# Nanobody substitutions against an actinomycete glyoxalase

The target is a glyoxalase from Actinomycetes. The site in question consists mostly of β-strands, which present a mix of hydrophobic and charged side chains, together with nearby loops.

Target sequence: MSESDSNIVEVVARVYVEDLNAALPLYQQLSGGGDPHRFGFRDIQLAKIGSFLLIQGADEEVRSHTATIAVRDISLVEAAISEAGGALLEGPTPGPNGPRLIARHPDGNIIEYIQRSNLERS

Starting nanobody: EVQLVESGGGLVQPGRSLTLSCAASGSIDEDDGMGWYRQAPGKQRELVAAITREGTYYADSVKGRFTISRDNAKNSIYLQMNSLRPEDTALYYCAREPYYDFHLQYWGQGTQVTVSS

Backbone model:
């Protein structure tokens, strides 16, 4: 395939909120009125709607993550971060949804990267 | 809150087969990844097999011997382990995570598999 394909597949904006249910209507409207996907983890509540991931109850570590970015090839991310002088805080390691890593960019931002293992869906 | 309960572990001889089960309670989105990790004494936990709506993954050490499957009606996943070897001895954990926040992961309590003569 040609080199015209972008490595970035999806960017998920992380939105930290105090009250997820109170915040959600705006993000639903901005996303065209779809139903959110909800996920709970201990005291943390998440709702993904469109490109937004609303997070209630995040601790300091979770709040420090700027974005989650899905890519076609995680090895390209690893190489770019290393060359630029960033650091890999976690991974790359295989996970149930594909290989993933967490990186600190040279500018201090912390971003989660995950490789989509299958981009041709029905 | 989602709970994951593994079962089916045990002591078996090399070359034999074993099937692990993981039943999930609570609501699970079909787009979430589920899979099996294992951890042998003194080693780091490793992903052995995973399944999503779109496909499956296997670690190289188990390809051709292990098969993961999902039964949506029972909200369960399974790991069929054939041709077991002593190096497959480990505590096997079921896990679930959303693709958009893989830092947050549910784990089961684990089920022990011991392969010894």
């Amino acid at each position: 395939m040609s080199e015209s394909d972008s490595n970035i597949v999806e960017v998920v904006a992380r939105v930290y909120v105090e009250d997820l249910n109170a915040a959600l209507p705006l993000y639903q409207q901005l996303s065209g009125g779809g139903d959110p996907h909800r996920f709970g983890f201990r005291d943390i509540q998440l709702a993904k709607i469109g490109s937004f991931l609303l997070i209630q109850g995040a601790d300091e570590e979770v709040r420090s993550h700027t974005a989650t970015i899905a890519v076609r090839d995680i090895s390209l991310v690893e190489a770019a971060i290393s060359e630029a002088g960033g650091a890999l805080l976690e991974g790359p390691t295989p996970g149930p949804n594909g290989p993933r890593l967490i990186a600190r960019h040279p500018d201090g931002n912390i971003i989660e990267y995950i490789q989509r293992s299958n981009l041709e869906r029905s | 809150e989602v709970q994951l309960v593994e079962s089916g572990g045990g002591l078996v001889q090399p070359g034999r087969s074993l099937t692990l089960s993981c039943a999930a309670s609570g609501s699970i989105d079909e787009d979430d990844g589920m899979g099996w990790y294992r951890q042998a004494p003194g080693k780091q936990r490793e992903l052995v097999a995973a399944i999503t709506r779109e496909g499956t993954y296997y670690a190289d050490s188990v390809k051709g011997r292990f098969t993961i499957s999902r039964d949506n009606a029972k909200n369960s996943i399974y790991l069929q382990m054939n041709s077991l070897r002593p190096e497959d001895t480990a505590l096997y954990y079921c896990a679930r995570e959303p693709y958009y926040d893989f830092h947050l992961q549910y784990w089961g309590q684990g089920t022990q598999v011991t392969v010894s003569s």

All structures and binding outcomes here are model predictions, not experimental measurements. Each mutant is made from and compared with the reference, the best design so far, which is initially the starting nanobody. Residues are numbered sequentially along each chain, not by an antibody scheme.

## G33R, E97Y and L104V

The binder's G33, in CDR1, and E97, in CDR3, make backbone hydrogen bonds to target N97. E97 also rests on target P96 and forms a salt bridge with target R100, while binder L104 lies against target F41 and L46. What happens when all three change?

The combination is computed to be strongly unfavorable, and no reliable pose emerges. Crowding and a lost salt bridge are plausible causes, but the substitutions cannot be judged separately.

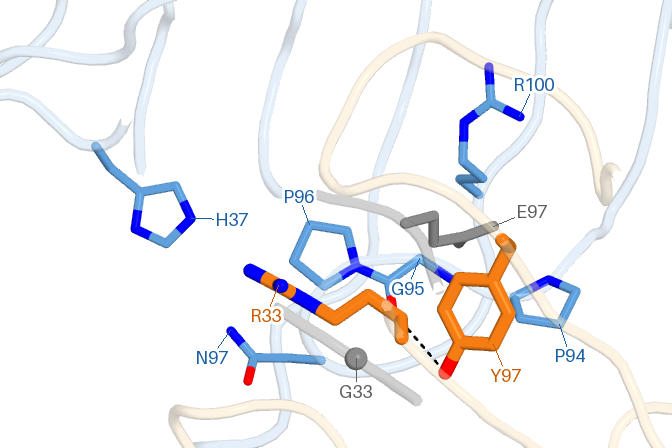
E97Y and G33R are shown near target P96, N97 and R100, with old side chains gray, new ones orange and target residues blue. These views use one predicted model apiece and draw its polar contacts as dashes; the discussion ignores those that don't recur across predictions.

## Y100L

In CDR3, Y100 hydrogen-bonds to target H37, touches target K48 and L53, and makes a backbone hydrogen bond to target T68. Can leucine take its place?

This substitution is computed to be unfavorable, leaving the pose uncertain. Leucine is hydrophobic but probably lacks the reach and hydroxyl that suit this partly polar patch.

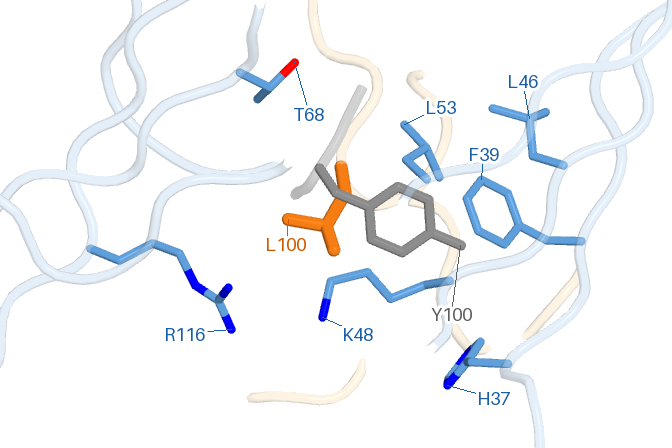
Y100L is shown with target H37, K48, L53 and T68.

## Y99E

The binder's Y99 hydrogen-bonds to target E10 and lies against target N97 and R116. What does glutamate do here?

The computed effect is about neutral, so the reference stays. E99 only grazes target N97, which suggests that the tyrosine's contacts contribute little overall.

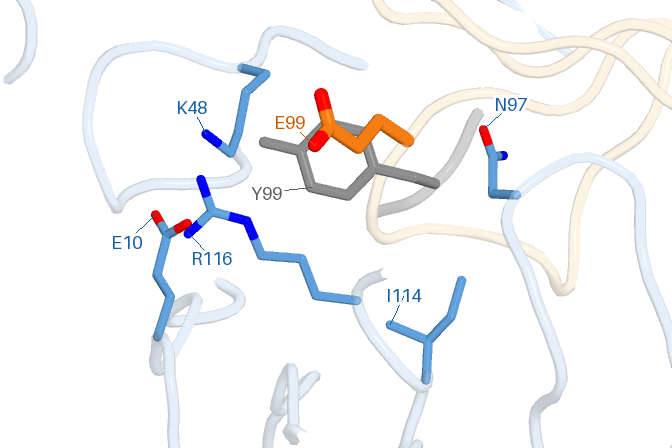
Y99E is shown with target E10, N97 and R116.

## H103Y

H103, in CDR3, leans on target H65. How does a larger ring fare?

Tyrosine is computed to be favorable, and this mutant becomes the reference. Y103 hydrogen-bonds to target E61 and contacts target V62, H65 and I102. Elsewhere, binder L47 gains contact with target P96, and binder Y100 bonds to the backbone of target H37. The longer side chain probably helps by reaching surface that histidine leaves uncovered.

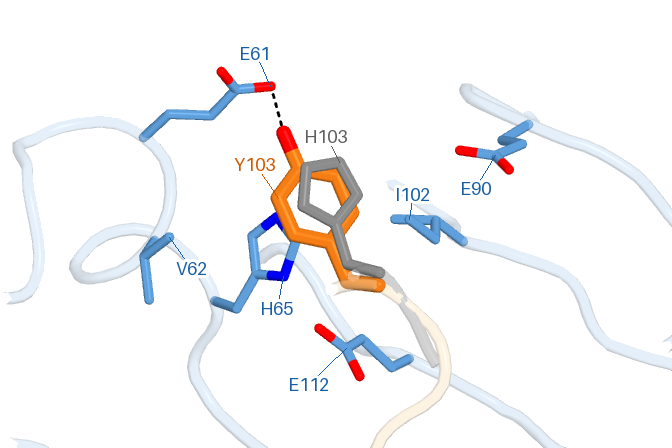
H103Y is shown with target E61, V62, H65 and I102.

## D32Y

In this reference, CDR1 residue D32 hydrogen-bonds to target H37. Does tyrosine suit that spot?

The computed result is strongly unfavorable, with no dependable pose. A short carboxylate may meet the histidine in a geometry that a bulky ring cannot reproduce.

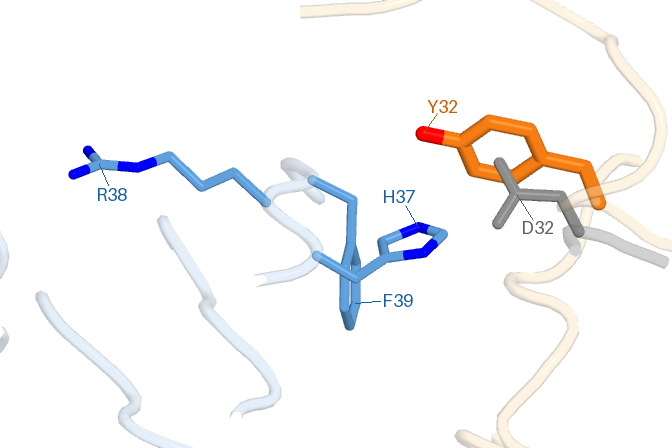
D32Y is shown with target H37, R38 and F39.

## D101N and F102Q

Binder D101 forms a salt bridge with target R14 but sits near the like charge of target E112. Binder F102 covers a target patch including R100, I102, E112 and I114. What follows when both become amides?

Together they are computed to be strongly unfavorable, and the binder cannot be placed with confidence. Replacing a nonpolar ring with a flexible polar chain may be costly, though neither substitution is tested alone.

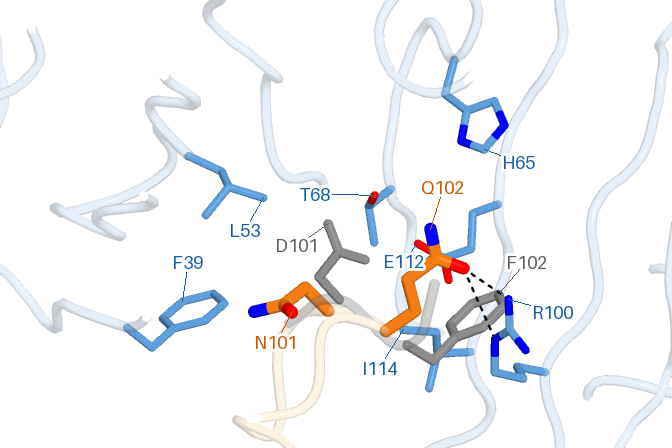
F102Q and D101N are shown with target L53, R100, E112 and I114.

## G55I, E97D and Y103H

G55, in CDR2, has no lasting target contact. Binder E97 engages target P96, N97 and R100, and binder Y103 meets target E61, V62, H65 and I102. What comes of enlarging the first and shrinking the others?

This mutant is computed to be strongly unfavorable, and its pose is unresolved. Y103H undoes an earlier gain, and aspartate may be too short to reach target R100. The share of G55I is unknown.

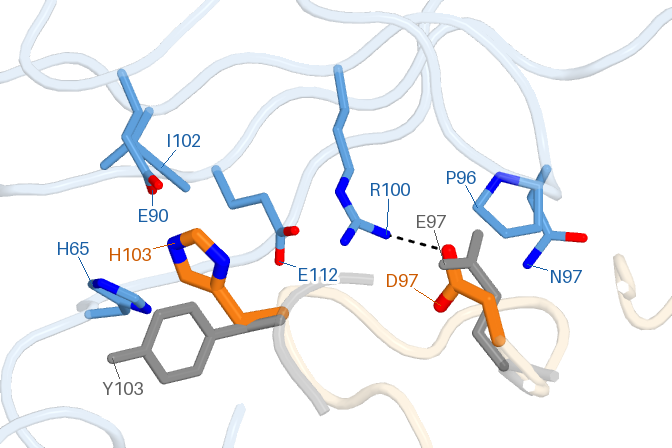
E97D and Y103H are shown with target H65, P96, N97 and R100.

## T56S

T56, in CDR2, makes no persistent contact with the target. Does its methyl group matter?

Removing it is computed to make little difference, and the reference is kept. S56 likewise has no steady partner. Binder L47 loses its contact with target P96, apparently at little cost.

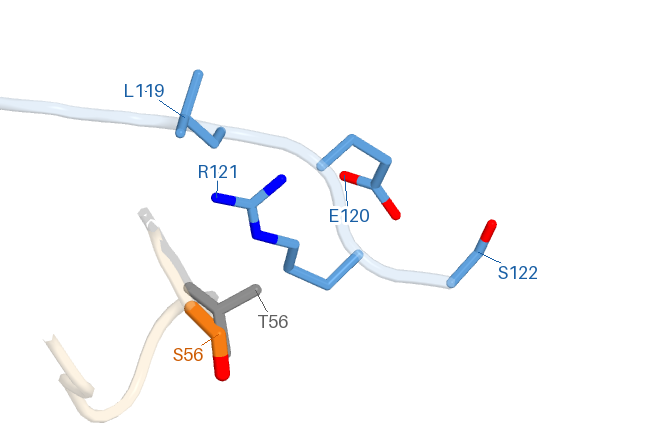
T56S is shown with target L119, E120, R121 and S122.

## T52D, T56N and Y58H

Within CDR2, T52 just brushes target P96 and N97, while T56 and Y58 have no stable target contacts. How does the design respond to changing all three?

The set is computed to be strongly unfavorable and yields no trustworthy pose. The old contacts do not explain this. A new charge beside the target loop, or a change in CDR2 shape, might contribute.

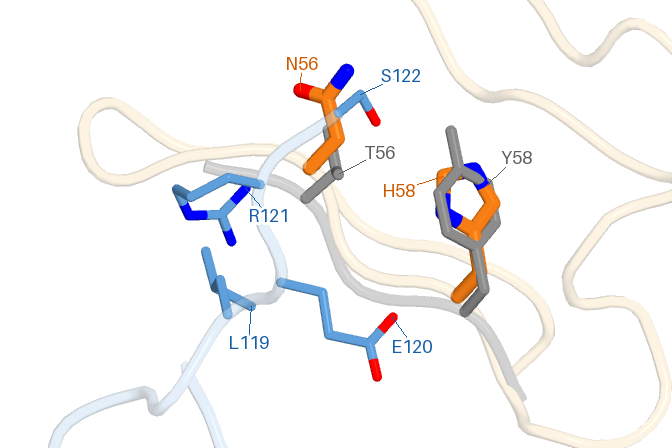
T56N and Y58H are laid onto the earlier design's pose, with target L119 to S122.

## D101L, F102P and Y103H

Binder D101 pairs with target R14 near target E112, binder F102 covers the patch around target I102, and binder Y103 bonds to target E61. What happens with leucine, proline and histidine in their places?

The combination is computed to be favorable and becomes the reference. L101 nestles against target R14, L46 and L53. P102 touches target E112 and makes a backbone hydrogen bond to target R100. H103 contacts target H65 and I102 and makes a backbone bond to target E112. Elsewhere, binder Y100 gains target V12, while binder D32 loses its bond to target H37, among other shifts.

Leucine plausibly trades charge repulsion for hydrophobic contact, and proline may stiffen the loop, but neither is isolated. Since tyrosine was earlier preferred at 103, that position's needs may depend on its neighbors.

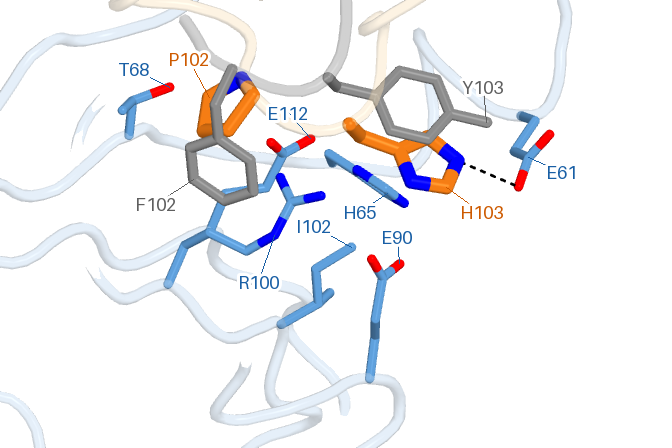
Y103H and F102P are shown with target H65, R100, I102 and E112.

## G33M

Binder G33 meets target N97 through a backbone hydrogen bond. Can it take on a side chain?

Methionine is computed to be strongly unfavorable, with no convincing pose. The close backbone approach probably leaves little room, which would also fit the mutant containing G33R.

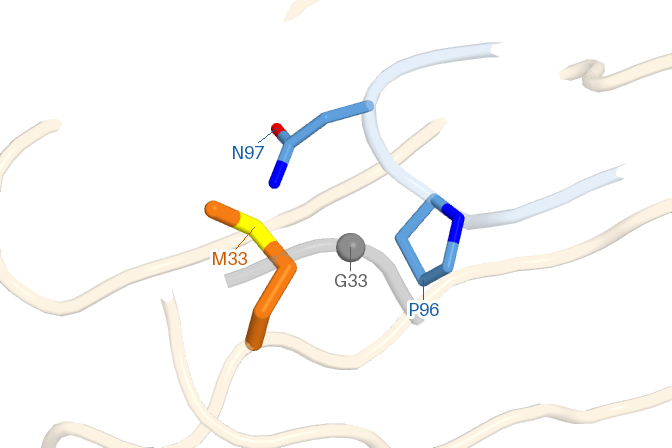
G33M is shown with target P96 and N97.

## D29S, E97L and Y106F

Binder D29 bonds to target H37 and touches target F39. Binder E97 holds target P96, N97 and R100, and binder Y106 rests on target F41. What is the effect of removing both charges and the tyrosine hydroxyl?

The computed outcome is strongly unfavorable, and the placement is uncertain. Leucine cannot supply the salt bridge of E97, making it a likely contributor, though not a proven one.

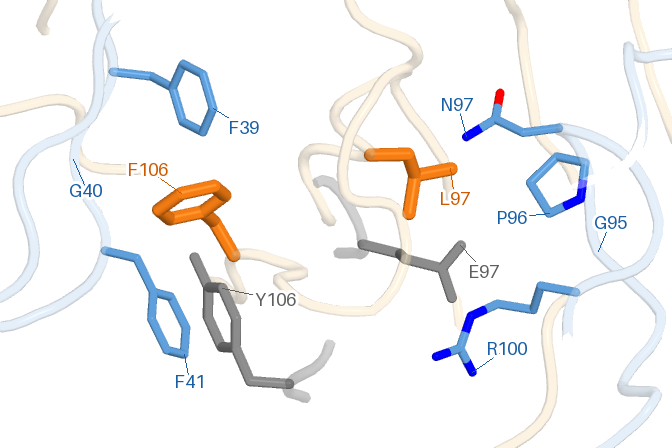
E97L and Y106F are shown with target F41, P96, N97 and R100.

## Y99Q and H103S

Binder Y99 now touches target N97 and I114 and bonds to target R116. Binder H103 contacts target H65, I102 and E112. How do two nonaromatic polar residues compare?

The pair is computed to be favorable and is carried forward as the reference. S103 keeps the backbone bond to target E112 and adds a side-chain hydrogen bond to it, while Q99 only skims target H37, F39 and N97. Binder D31 gains contact with target H37, and binder P98 gains a backbone bond to target N97. The serine hydroxyl suits a carboxylate partner and may explain the gain, although Y99Q could share the credit.

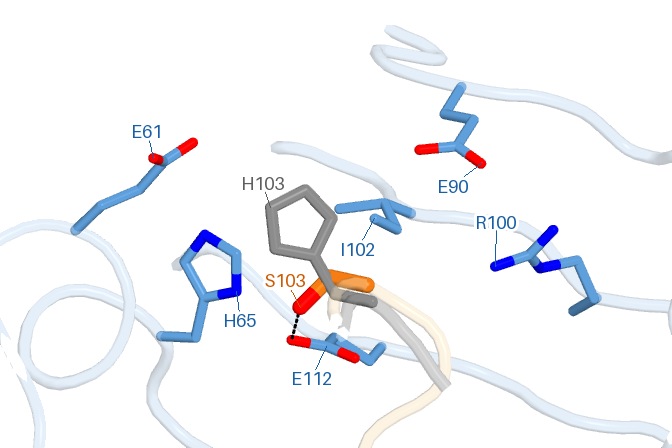
H103S is shown with target H65, I102 and E112.

## D31H, G33L and L104E

Binder D31 touches target H37, binder G33 bonds to target N97, and binder L104 sits against target F41 and V62. What do these replacements bring?

They are computed to be strongly unfavorable, and no clear pose results. Bulk at 33 is again suspect, and glutamate at 104 would face a nonpolar surface.

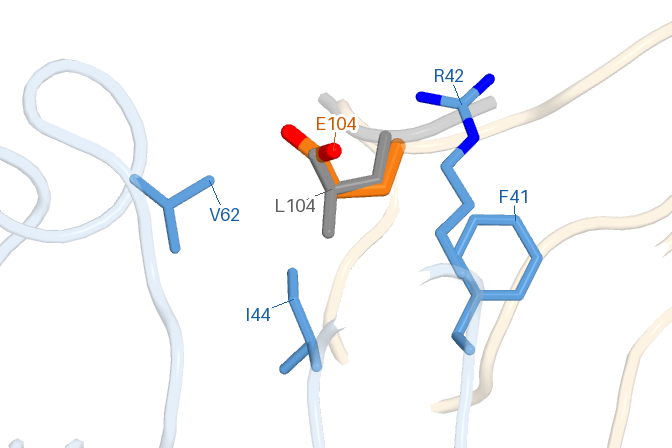
L104E is shown with target F41, R42, I44 and V62.

## D29S, E97L and P98F

Binder D29 contacts target H37 and F39, and binder E97 engages target P96, N97 and R100. Binder P98 touches target F41 and makes a backbone bond to target N97. Does a more hydrophobic stretch of CDR3 suit the site?

This mutant is computed to be strongly unfavorable, without a reliable pose. It shares D29S and E97L with an earlier unfavorable mutant, pointing to lost polar contacts, although removing proline may also loosen the loop.

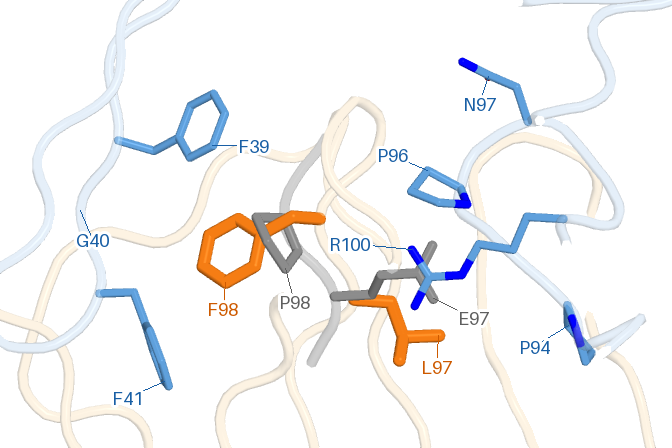
E97L and P98F are shown with target F41, P96, N97 and R100.

## R96Y, E97W and P102Q

Binder R96 lies on target F41, binder E97 engages target P96, N97 and R100, and binder P102 meets target R100 and E112. What do two aromatics and a glutamine do?

The computed effect is strongly unfavorable, and the pose shifts. Y96 still touches target F41, but W97 keeps only target P96. Q102 contacts target P96 and I114 and makes a backbone bond to target E112. Binder T52 gains a bond to target N97 as binder G33 loses its own. The new contacts apparently cannot replace the polar network around target N97 and R100.

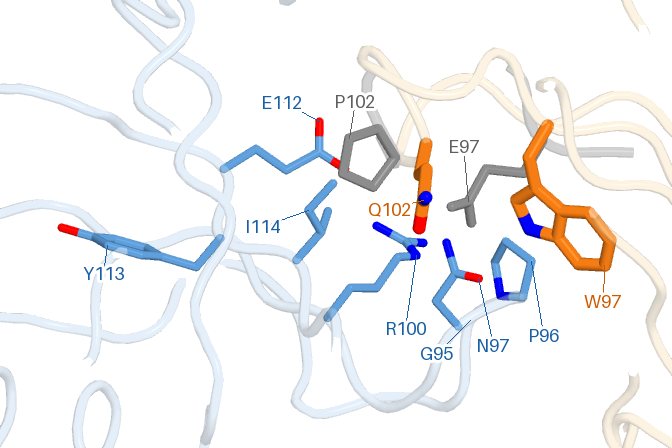
P102Q and E97W are shown with target P96, N97, R100 and E112.

## The resulting design

The best design carries Y99Q, D101L, F102P and H103S, and is computed to be far more favorable than the start, with a confidently predicted interface.

Final sequence: EVQLVESGGGLVQPGRSLTLSCAASGSIDEDDGMGWYRQAPGKQRELVAAITREGTYYADSVKGRFTISRDNAKNSIYLQMNSLRPEDTALYYCAREPQYLPSLQYWGQGTQVTVSS

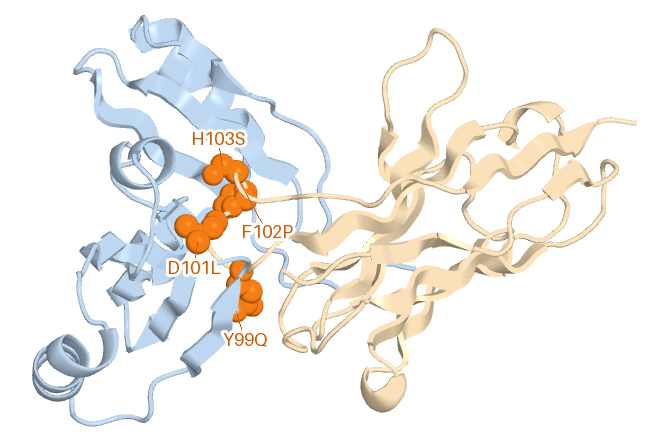
The whole final complex is shown with the target pale blue, the binder pale orange and side chains that differ from the start as orange spheres.

## What this target wants from a binder

The predictions favor an interface carried by CDR3. Glutamate at binder position 97 engages target N97 and R100, and tyrosine at 100 covers target V12, F39, K48 and L53. Leucines at 101 and 104 suit the hydrophobic patches around target L46 and F41. Proline at 102 and serine at 103, each favored as part of a combination, hydrogen-bond to target R100 and E112, respectively. Position 99 appears tolerant, whereas CDR1 position 33 is best left as glycine.

The predictions disfavor bulk at binder positions 32 and 33, leucine at 100, and every tested combination that replaces E97 or puts glutamine at 102. They also counsel caution with multiple CDR2 substitutions, even where direct contact is slight.